Interviewer: The target is the energy transducer TonB from Gemmatimonas sp.: MPDERPQMLNDDLPFRYPVAMYQRKVQGNVILRLFVDADGRVVPDSIRIAEPSGHAALDSAALAGASQLRFRPARLRGTPMAVVLRYPVHFRHPQGAPLPADSL

The starting nanobody, numbered sequentially, is: EVQLVESGGGLVQAGGSLRLSCVASGIISSDDALAWYRQPPGNERDWVATILDKGTLYADSVKGRFTVSRDNAKNTLYLQMNSLEPEDTATYYCWDYDLKIWGQGTLVTVSS

The predicted pose of the binder on its target:
């Protein structure tokens, strides 16, 4: 089991809010399942949705951006190690109501 | 509770072949990322090979000699090892990246 978690390195997140969803103020979270290799790269064919947002356009936007994520890799005793990572993608509108924060 | 159990290790002469198996005691998703690691005597575990839903990855030291495969119907991960070298001597472990569980290991000894 790795003892250092991966750390995302991107300055700007590579997820584009779909225009139609933004105009309608539709919000959601997409939880991605990613295989992050020992070089900190996402293997594109490994990208899956672990928890969908309930909106296909948001889910597609999350999938489309995921391969552009870059990480400092996970490590085990100083050695880089590949991991499967659950990565949340948040689509939030500045004028949207807060999503429920009370997930238990 | 899922457990991973390796088998197929043993003593083999250099140039020989072995096939390792890793059987899961429960249901593993066909989407799980699975790997073989090995721990040479007195050393840390080294990555050997990974099988994903779409594709396989190999350490440079084993490319062309080792093949990882899976049989989802049998919940089994395989490692075919050909052209074995004494440097391949290690305890071989299977790893499930999604469940974050190790097998118990199976010893491979390659004699010159």
């Amino acid at each position: 089991m790795p003892d250092e978690r991966p750390q995302m390195l991107n300055d700007d997140l590579p997820f584009r809010y779909p225009v139609a969803m933004y105009q309608r103020k539709v919000q959601g979270n997409v939880i991605l399942r990613l295989f992050v290799d020992a070089d900190g790269r996402v293997v594109p064919d490994s990208i899956r949705i672990a928890e969908p947002s309930g909106h296909a356009a948001l889910d597609s936007a999350a999938l489309a951006g995921a391969s552009q994520l870059r990480f400092r890799p996970a490590r085990l005793r100083g050695t880089p190690m590949a991991v499967v990572l659950r990565y949340p993608v948040h689509f939030r509108h500045p004028q949207g109501a807060p999503l429920p924060a009370d997930s238990l | 509770e899922v457990q991973l159990v390796e088998s197929g290790g043993g003593l083999v002469q250099a140039g020989g072949s072995l096939r390792l198996s890793c059987v899961a005691s429960g249901i593993i998703s066909s989407d799980d990322a699975l790997a073989w690691y090995r721990q040479p005597p007195g050393n840390e575990r080294d990555w050997v090979a990974t099988i994903l839903d779409k594709g396989t990855l190999y350490a440079d030291s084993v490319k062309g000699r080792f093949t990882v495969s899976r049989d989802n119907a049998k919940n089994t991960l395989y490692l075919q090892m050909n052209s074995l070298e004494p440097e391949d001597t290690a305890t071989y472990y299977c790893w499930d990246y999604d469940l974050k569980i190790w097998g118990q290991g199976t010893l491979v000894t390659v004699s010159s």

Designer: Every structure and effect on binding here comes from computation, not experiment.

Interviewer: What does A33F+D53L in the binder do to binding?

Designer: Predicted binding becomes much weaker. A33 in CDR1 rests against target F35, and D53 in CDR2 forms a salt bridge with target R48. The mutant has no reliable placement, perhaps through crowding, the lost charge, or both.

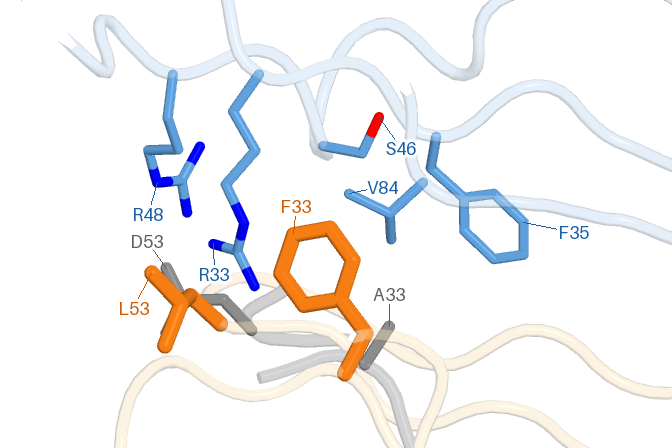
A33F+D53L near target F35 and R48, with old side chains gray, new ones orange and target residues blue. Dashes in these pictures mark polar contacts in a single prediction; only those that persist from model to model count as bonds in the text.

Interviewer: Would D53E be worth keeping?

Designer: Not especially; predicted binding barely changes. The longer glutamate still pairs with target R48, so either acid seems to serve. We keep D53.

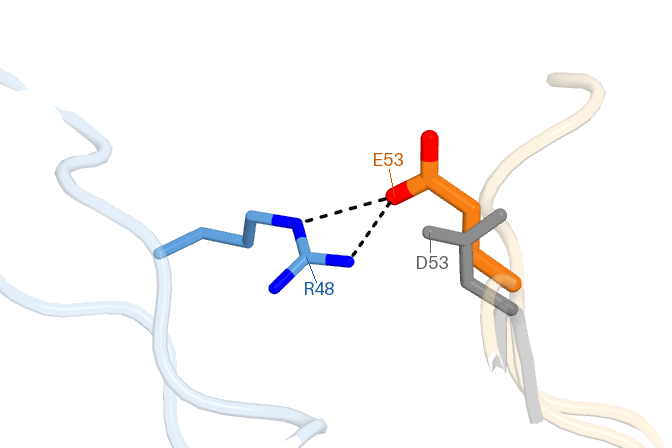
D53E beside target R48.

Interviewer: With A33P+D53P, is binding tightened or loosened?

Designer: Greatly loosened, the prediction says, with no convincing pose. Proline cannot form the salt bridge to target R48, and either mutation could distort the backbone.

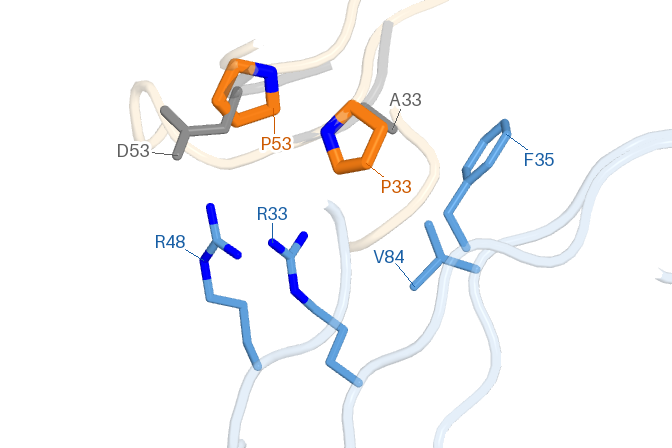
A33P+D53P near target R33, F35 and R48.

Interviewer: What is the consequence of D98Y?

Designer: Modelled binding becomes far weaker. D98 in CDR3 pairs with target R33 and lies against V84. Tyrosine is neutral and bulkier, which may be why no dependable pose emerges.

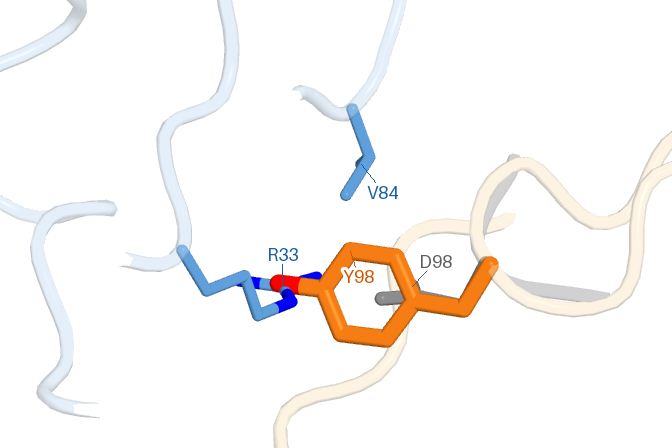
D98Y overlaid on the working design's pose, by target R33 and V84.

Interviewer: Is A33I+K54S worth adopting?

Designer: Yes, predicted binding improves, and this becomes the working design. I33 reaches target R33 as well as F35. In CDR2, K54 sits near the like-charged target R48, whereas S54 settles against target D45. Binder D31 also gains a salt bridge to R48, while L52 loses touch with target V43. Fuller packing and less repulsion are both plausible, but I can't separate them.

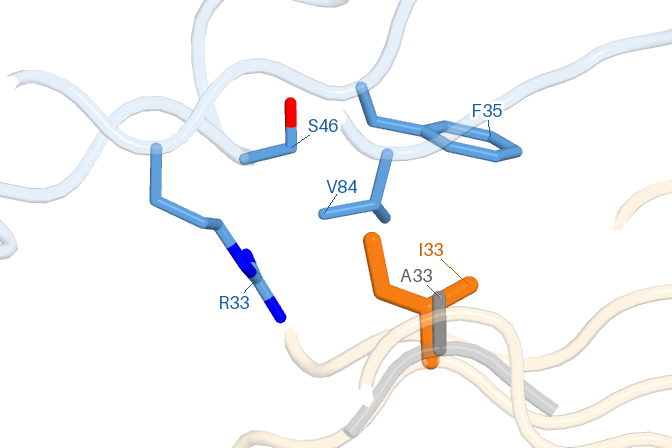
A33I near target R33 and F35.

Interviewer: Does D31V tighten or loosen binding?

Designer: It loosens it sharply in the model. D31 in CDR1 makes a backbone hydrogen bond with target R33, and both leans on and pairs with R48. Valine cannot supply the charge, and the binder finds no trustworthy placement.

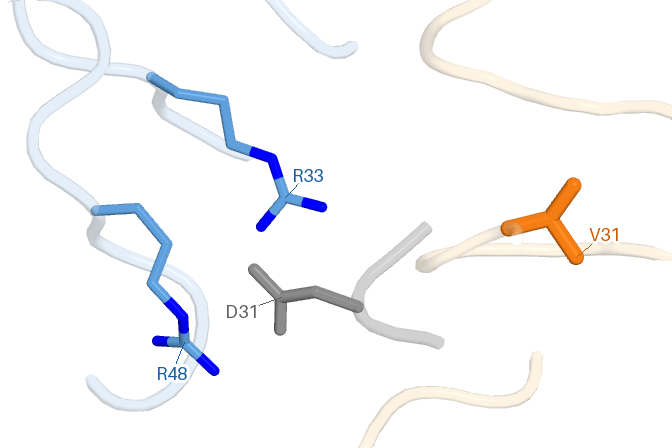
D31V overlaid on the working design's pose, by target R33 and R48.

Interviewer: How does I33Q+D98W affect binding?

Designer: Predicted binding becomes much weaker, and the binder sits differently. Q33 leaves target R33 and F35 for R48 and I49, hydrogen bonding to the I49 backbone. W98 lies against target P44, D45 and I47, without the old salt bridge to R33. The new contacts apparently fail to replace the old.

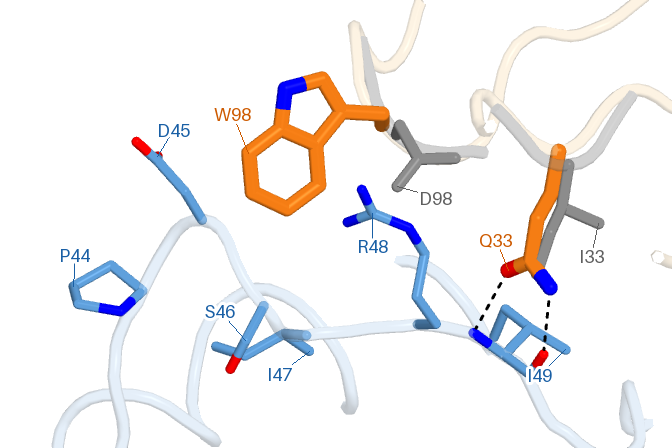
I33Q+D98W near target P44, D45, I47, R48 and I49, with the old binder overlaid on the new pose.

Interviewer: Would you keep D31L?

Designer: No, computed binding declines, though less than with valine. L31 holds no lasting contact, and binder T50 comes off target F35. Neighboring D32 takes up salt bridges with target R33 and R48, which may soften the loss and suggests these arginines favor an acid nearby.

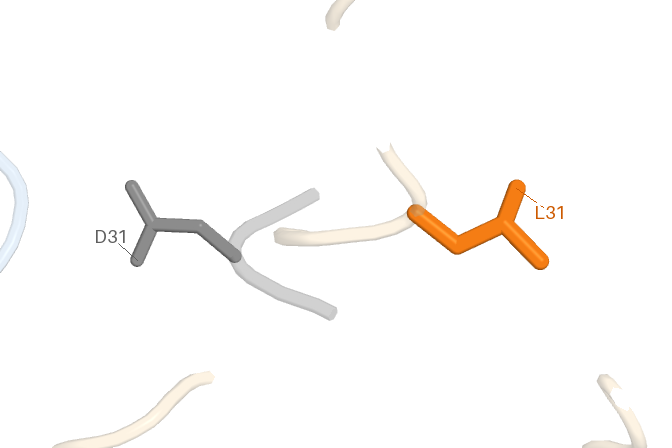
D31L, with the old binder overlaid on the new pose.

Interviewer: Is binding tighter or looser with D31S+D98A?

Designer: Far looser, by the look of the prediction, with no credible pose. The binder gives up the D31 bridge to target R48 and the D98 bridge to target R33. Small replacements should not crowd anything, so lost charge is the likelier cause.

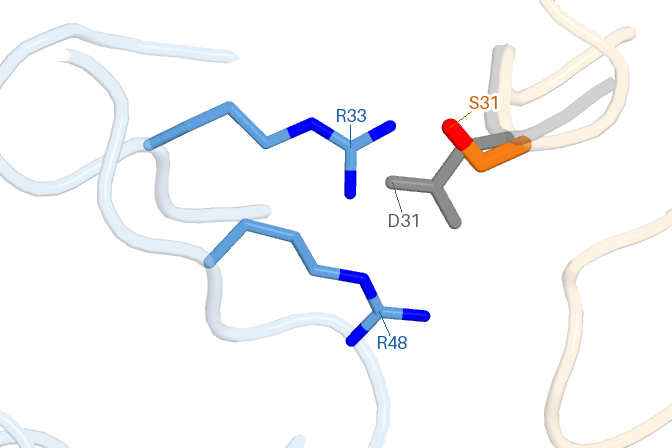
D31S overlaid on the working design's pose, by target R33 and R48.

Interviewer: What follows from D32N+K100G?

Designer: Predicted binding becomes stronger, and both mutations join the working design. N32 in CDR1 only grazes target R33, as D32 does. K100 in CDR3 hydrogen bonds to the backbone of target V84, while G100 merely brushes target M1. The contacts don't explain the gain.

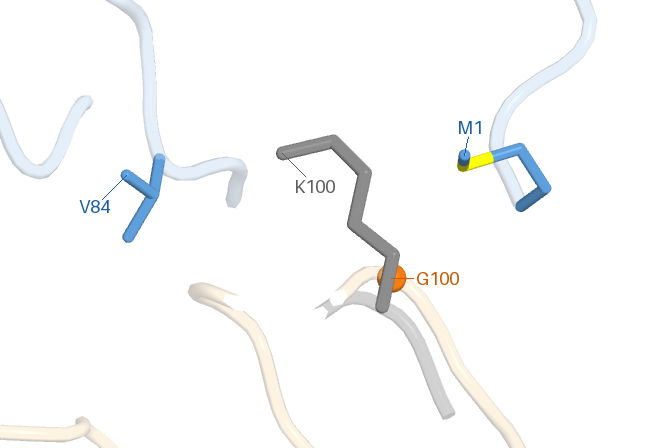
K100G near target M1 and V84.

Interviewer: Would L52I+Y97L be worth carrying forward?

Designer: No, predicted binding falls steeply, leaving no reliable pose. L52 in CDR2 presses on target F35, and Y97 in CDR3 covers target F35, A82 and V84. Both replacements are hydrophobic, so shape probably matters, though either could be responsible.

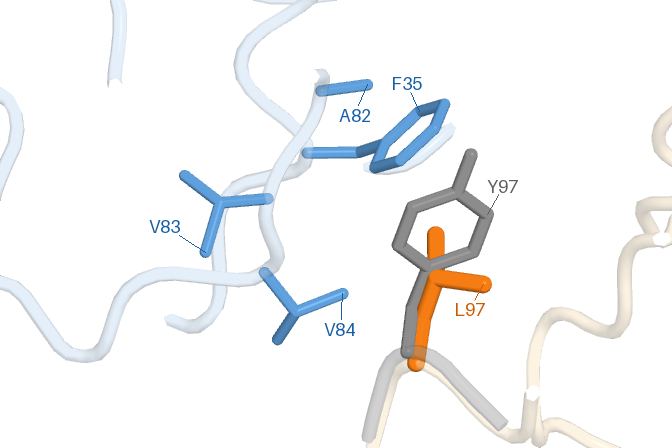
Y97L overlaid on the working design's pose, by target F35, A82 and V84.

Interviewer: Does W95L tighten or loosen binding?

Designer: It tightens it in the model, so L95 enters the working design. W95 in CDR3 lies against target M1 and M81, which leucine only skims. Less contact doesn't account for an improvement, but the large ring seems dispensable.

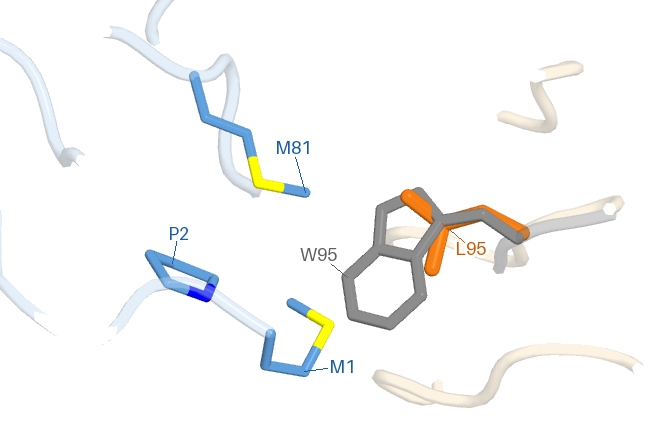
W95L near target M1 and M81.

Interviewer: What does T50S+Y97A do?

Designer: Expected binding becomes far weaker, and the placement is uncertain. T50 in CDR2 loses a methyl group and Y97 its whole ring. Both touch target F35, so trimming them probably leaves that hydrophobic patch poorly covered.

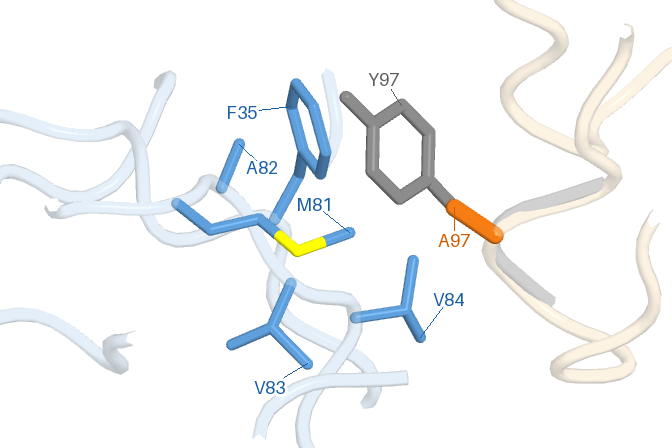
Y97A overlaid on the working design's pose, by target F35, A82 and V84.

Interviewer: Is L52Y+L95E worth keeping?

Designer: No, modelled binding drops heavily, without a convincing pose. Tyrosine may be too large for leucine's place against target F35, and glutamate brings a charge near target M1 and M81, which cannot pair with it.

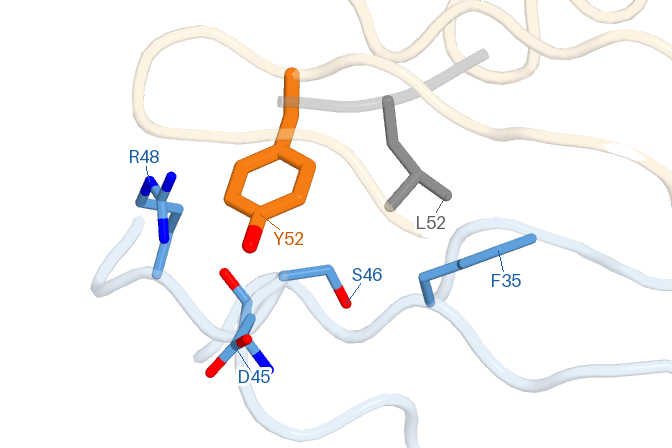
L52Y near target F35, D45 and R48.

Interviewer: With S54G, is binding tightened or loosened?

Designer: Seemingly neither, in the prediction. Glycine only grazes target D45, where serine rests against it, and binder L52 slips off target F35. The serine side chain appears to add little, but it stays in the working design.

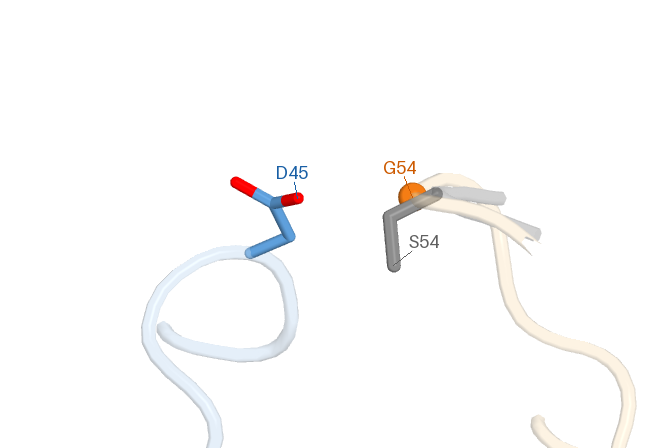
S54G beside target D45.

Interviewer: What is the effect of L52E+S54H?

Designer: Predicted binding becomes much weaker, and no dependable pose appears. Glutamate puts a charge where leucine meets the target's F35 ring, and histidine adds bulk by target D45. Either could be costly.

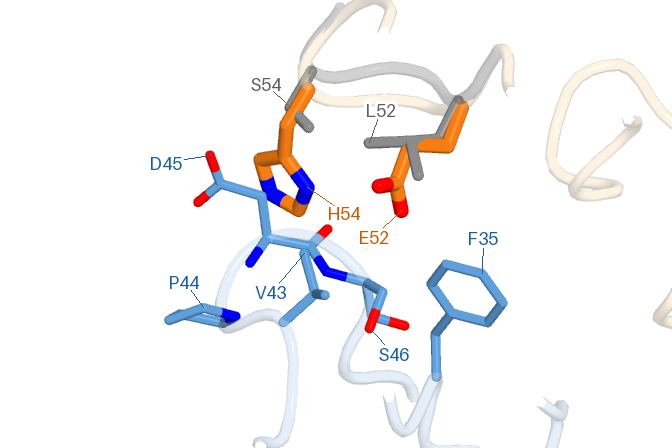
L52E+S54H overlaid on the working design's pose, by target F35 and D45.

Interviewer: Would you adopt D31L+Y97M?

Designer: No, predicted binding declines severely, with no trustworthy placement. The salt bridge to target R48 goes, and a flexible chain replaces the ring over target F35, A82 and V84. D31L alone costs less, but binder D32 is present to compensate there and is now N32, so I can't assign the difference to Y97M.

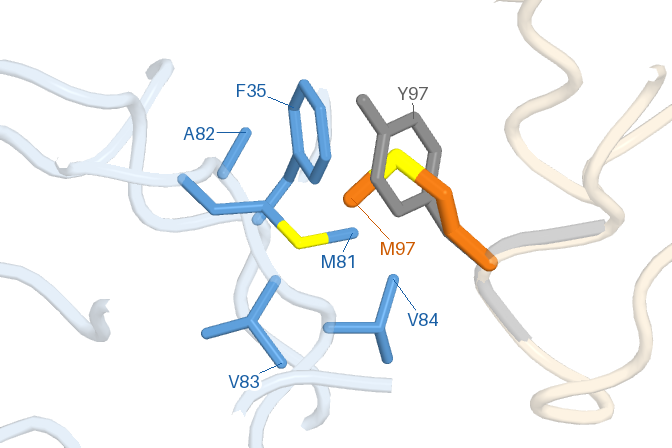
Y97M overlaid on the working design's pose, by target F35, A82 and V84.

Interviewer: Which design comes out best overall?

Designer: The one carrying D32N+A33I+K54S+W95L+K100G. It has a confidently modelled interface and is predicted to bind far better than the start: EVQLVESGGGLVQAGGSLRLSCVASGIISSDNILAWYRQPPGNERDWVATILDSGTLYADSVKGRFTVSRDNAKNTLYLQMNSLEPEDTATYYCLDYDLGIWGQGTLVTVSS

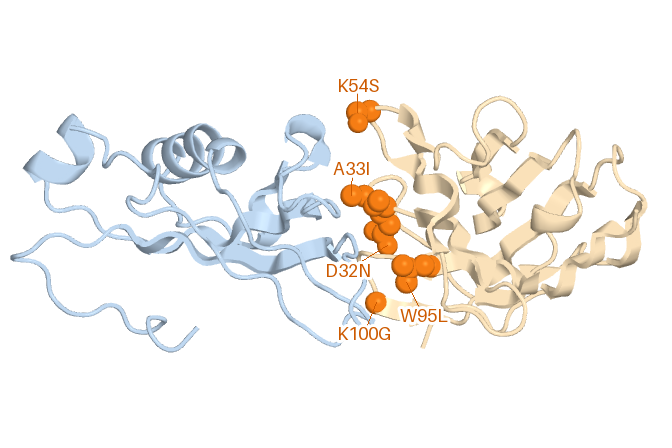
The final complex, with the target pale blue, the binder pale orange and side chains that differ from the start as orange spheres.

Interviewer: What does this target want from a binder?

Designer: The predictions favor acids facing its arginines: binder D31 against target R48, and D98 against target R33. In the framework, E44 pairs with target R77 and W102 rests on target M81, though neither is varied here.

They also favor close, largely hydrophobic cover for target F35, supplied by binder I33, T50, L52 and Y97, with the tyrosine ring extending over target A82 and V84. That evidence comes from paired mutations, so individual shares are uncertain. Small, neutral residues suit binder positions 54 and 100, and leucine is preferred to tryptophan at 95.

By these predictions, avoid removing the acids at 31 and 98, and be wary of shrinking Y97, putting charge or an aromatic ring at 52, or placing a positive charge beside target R48.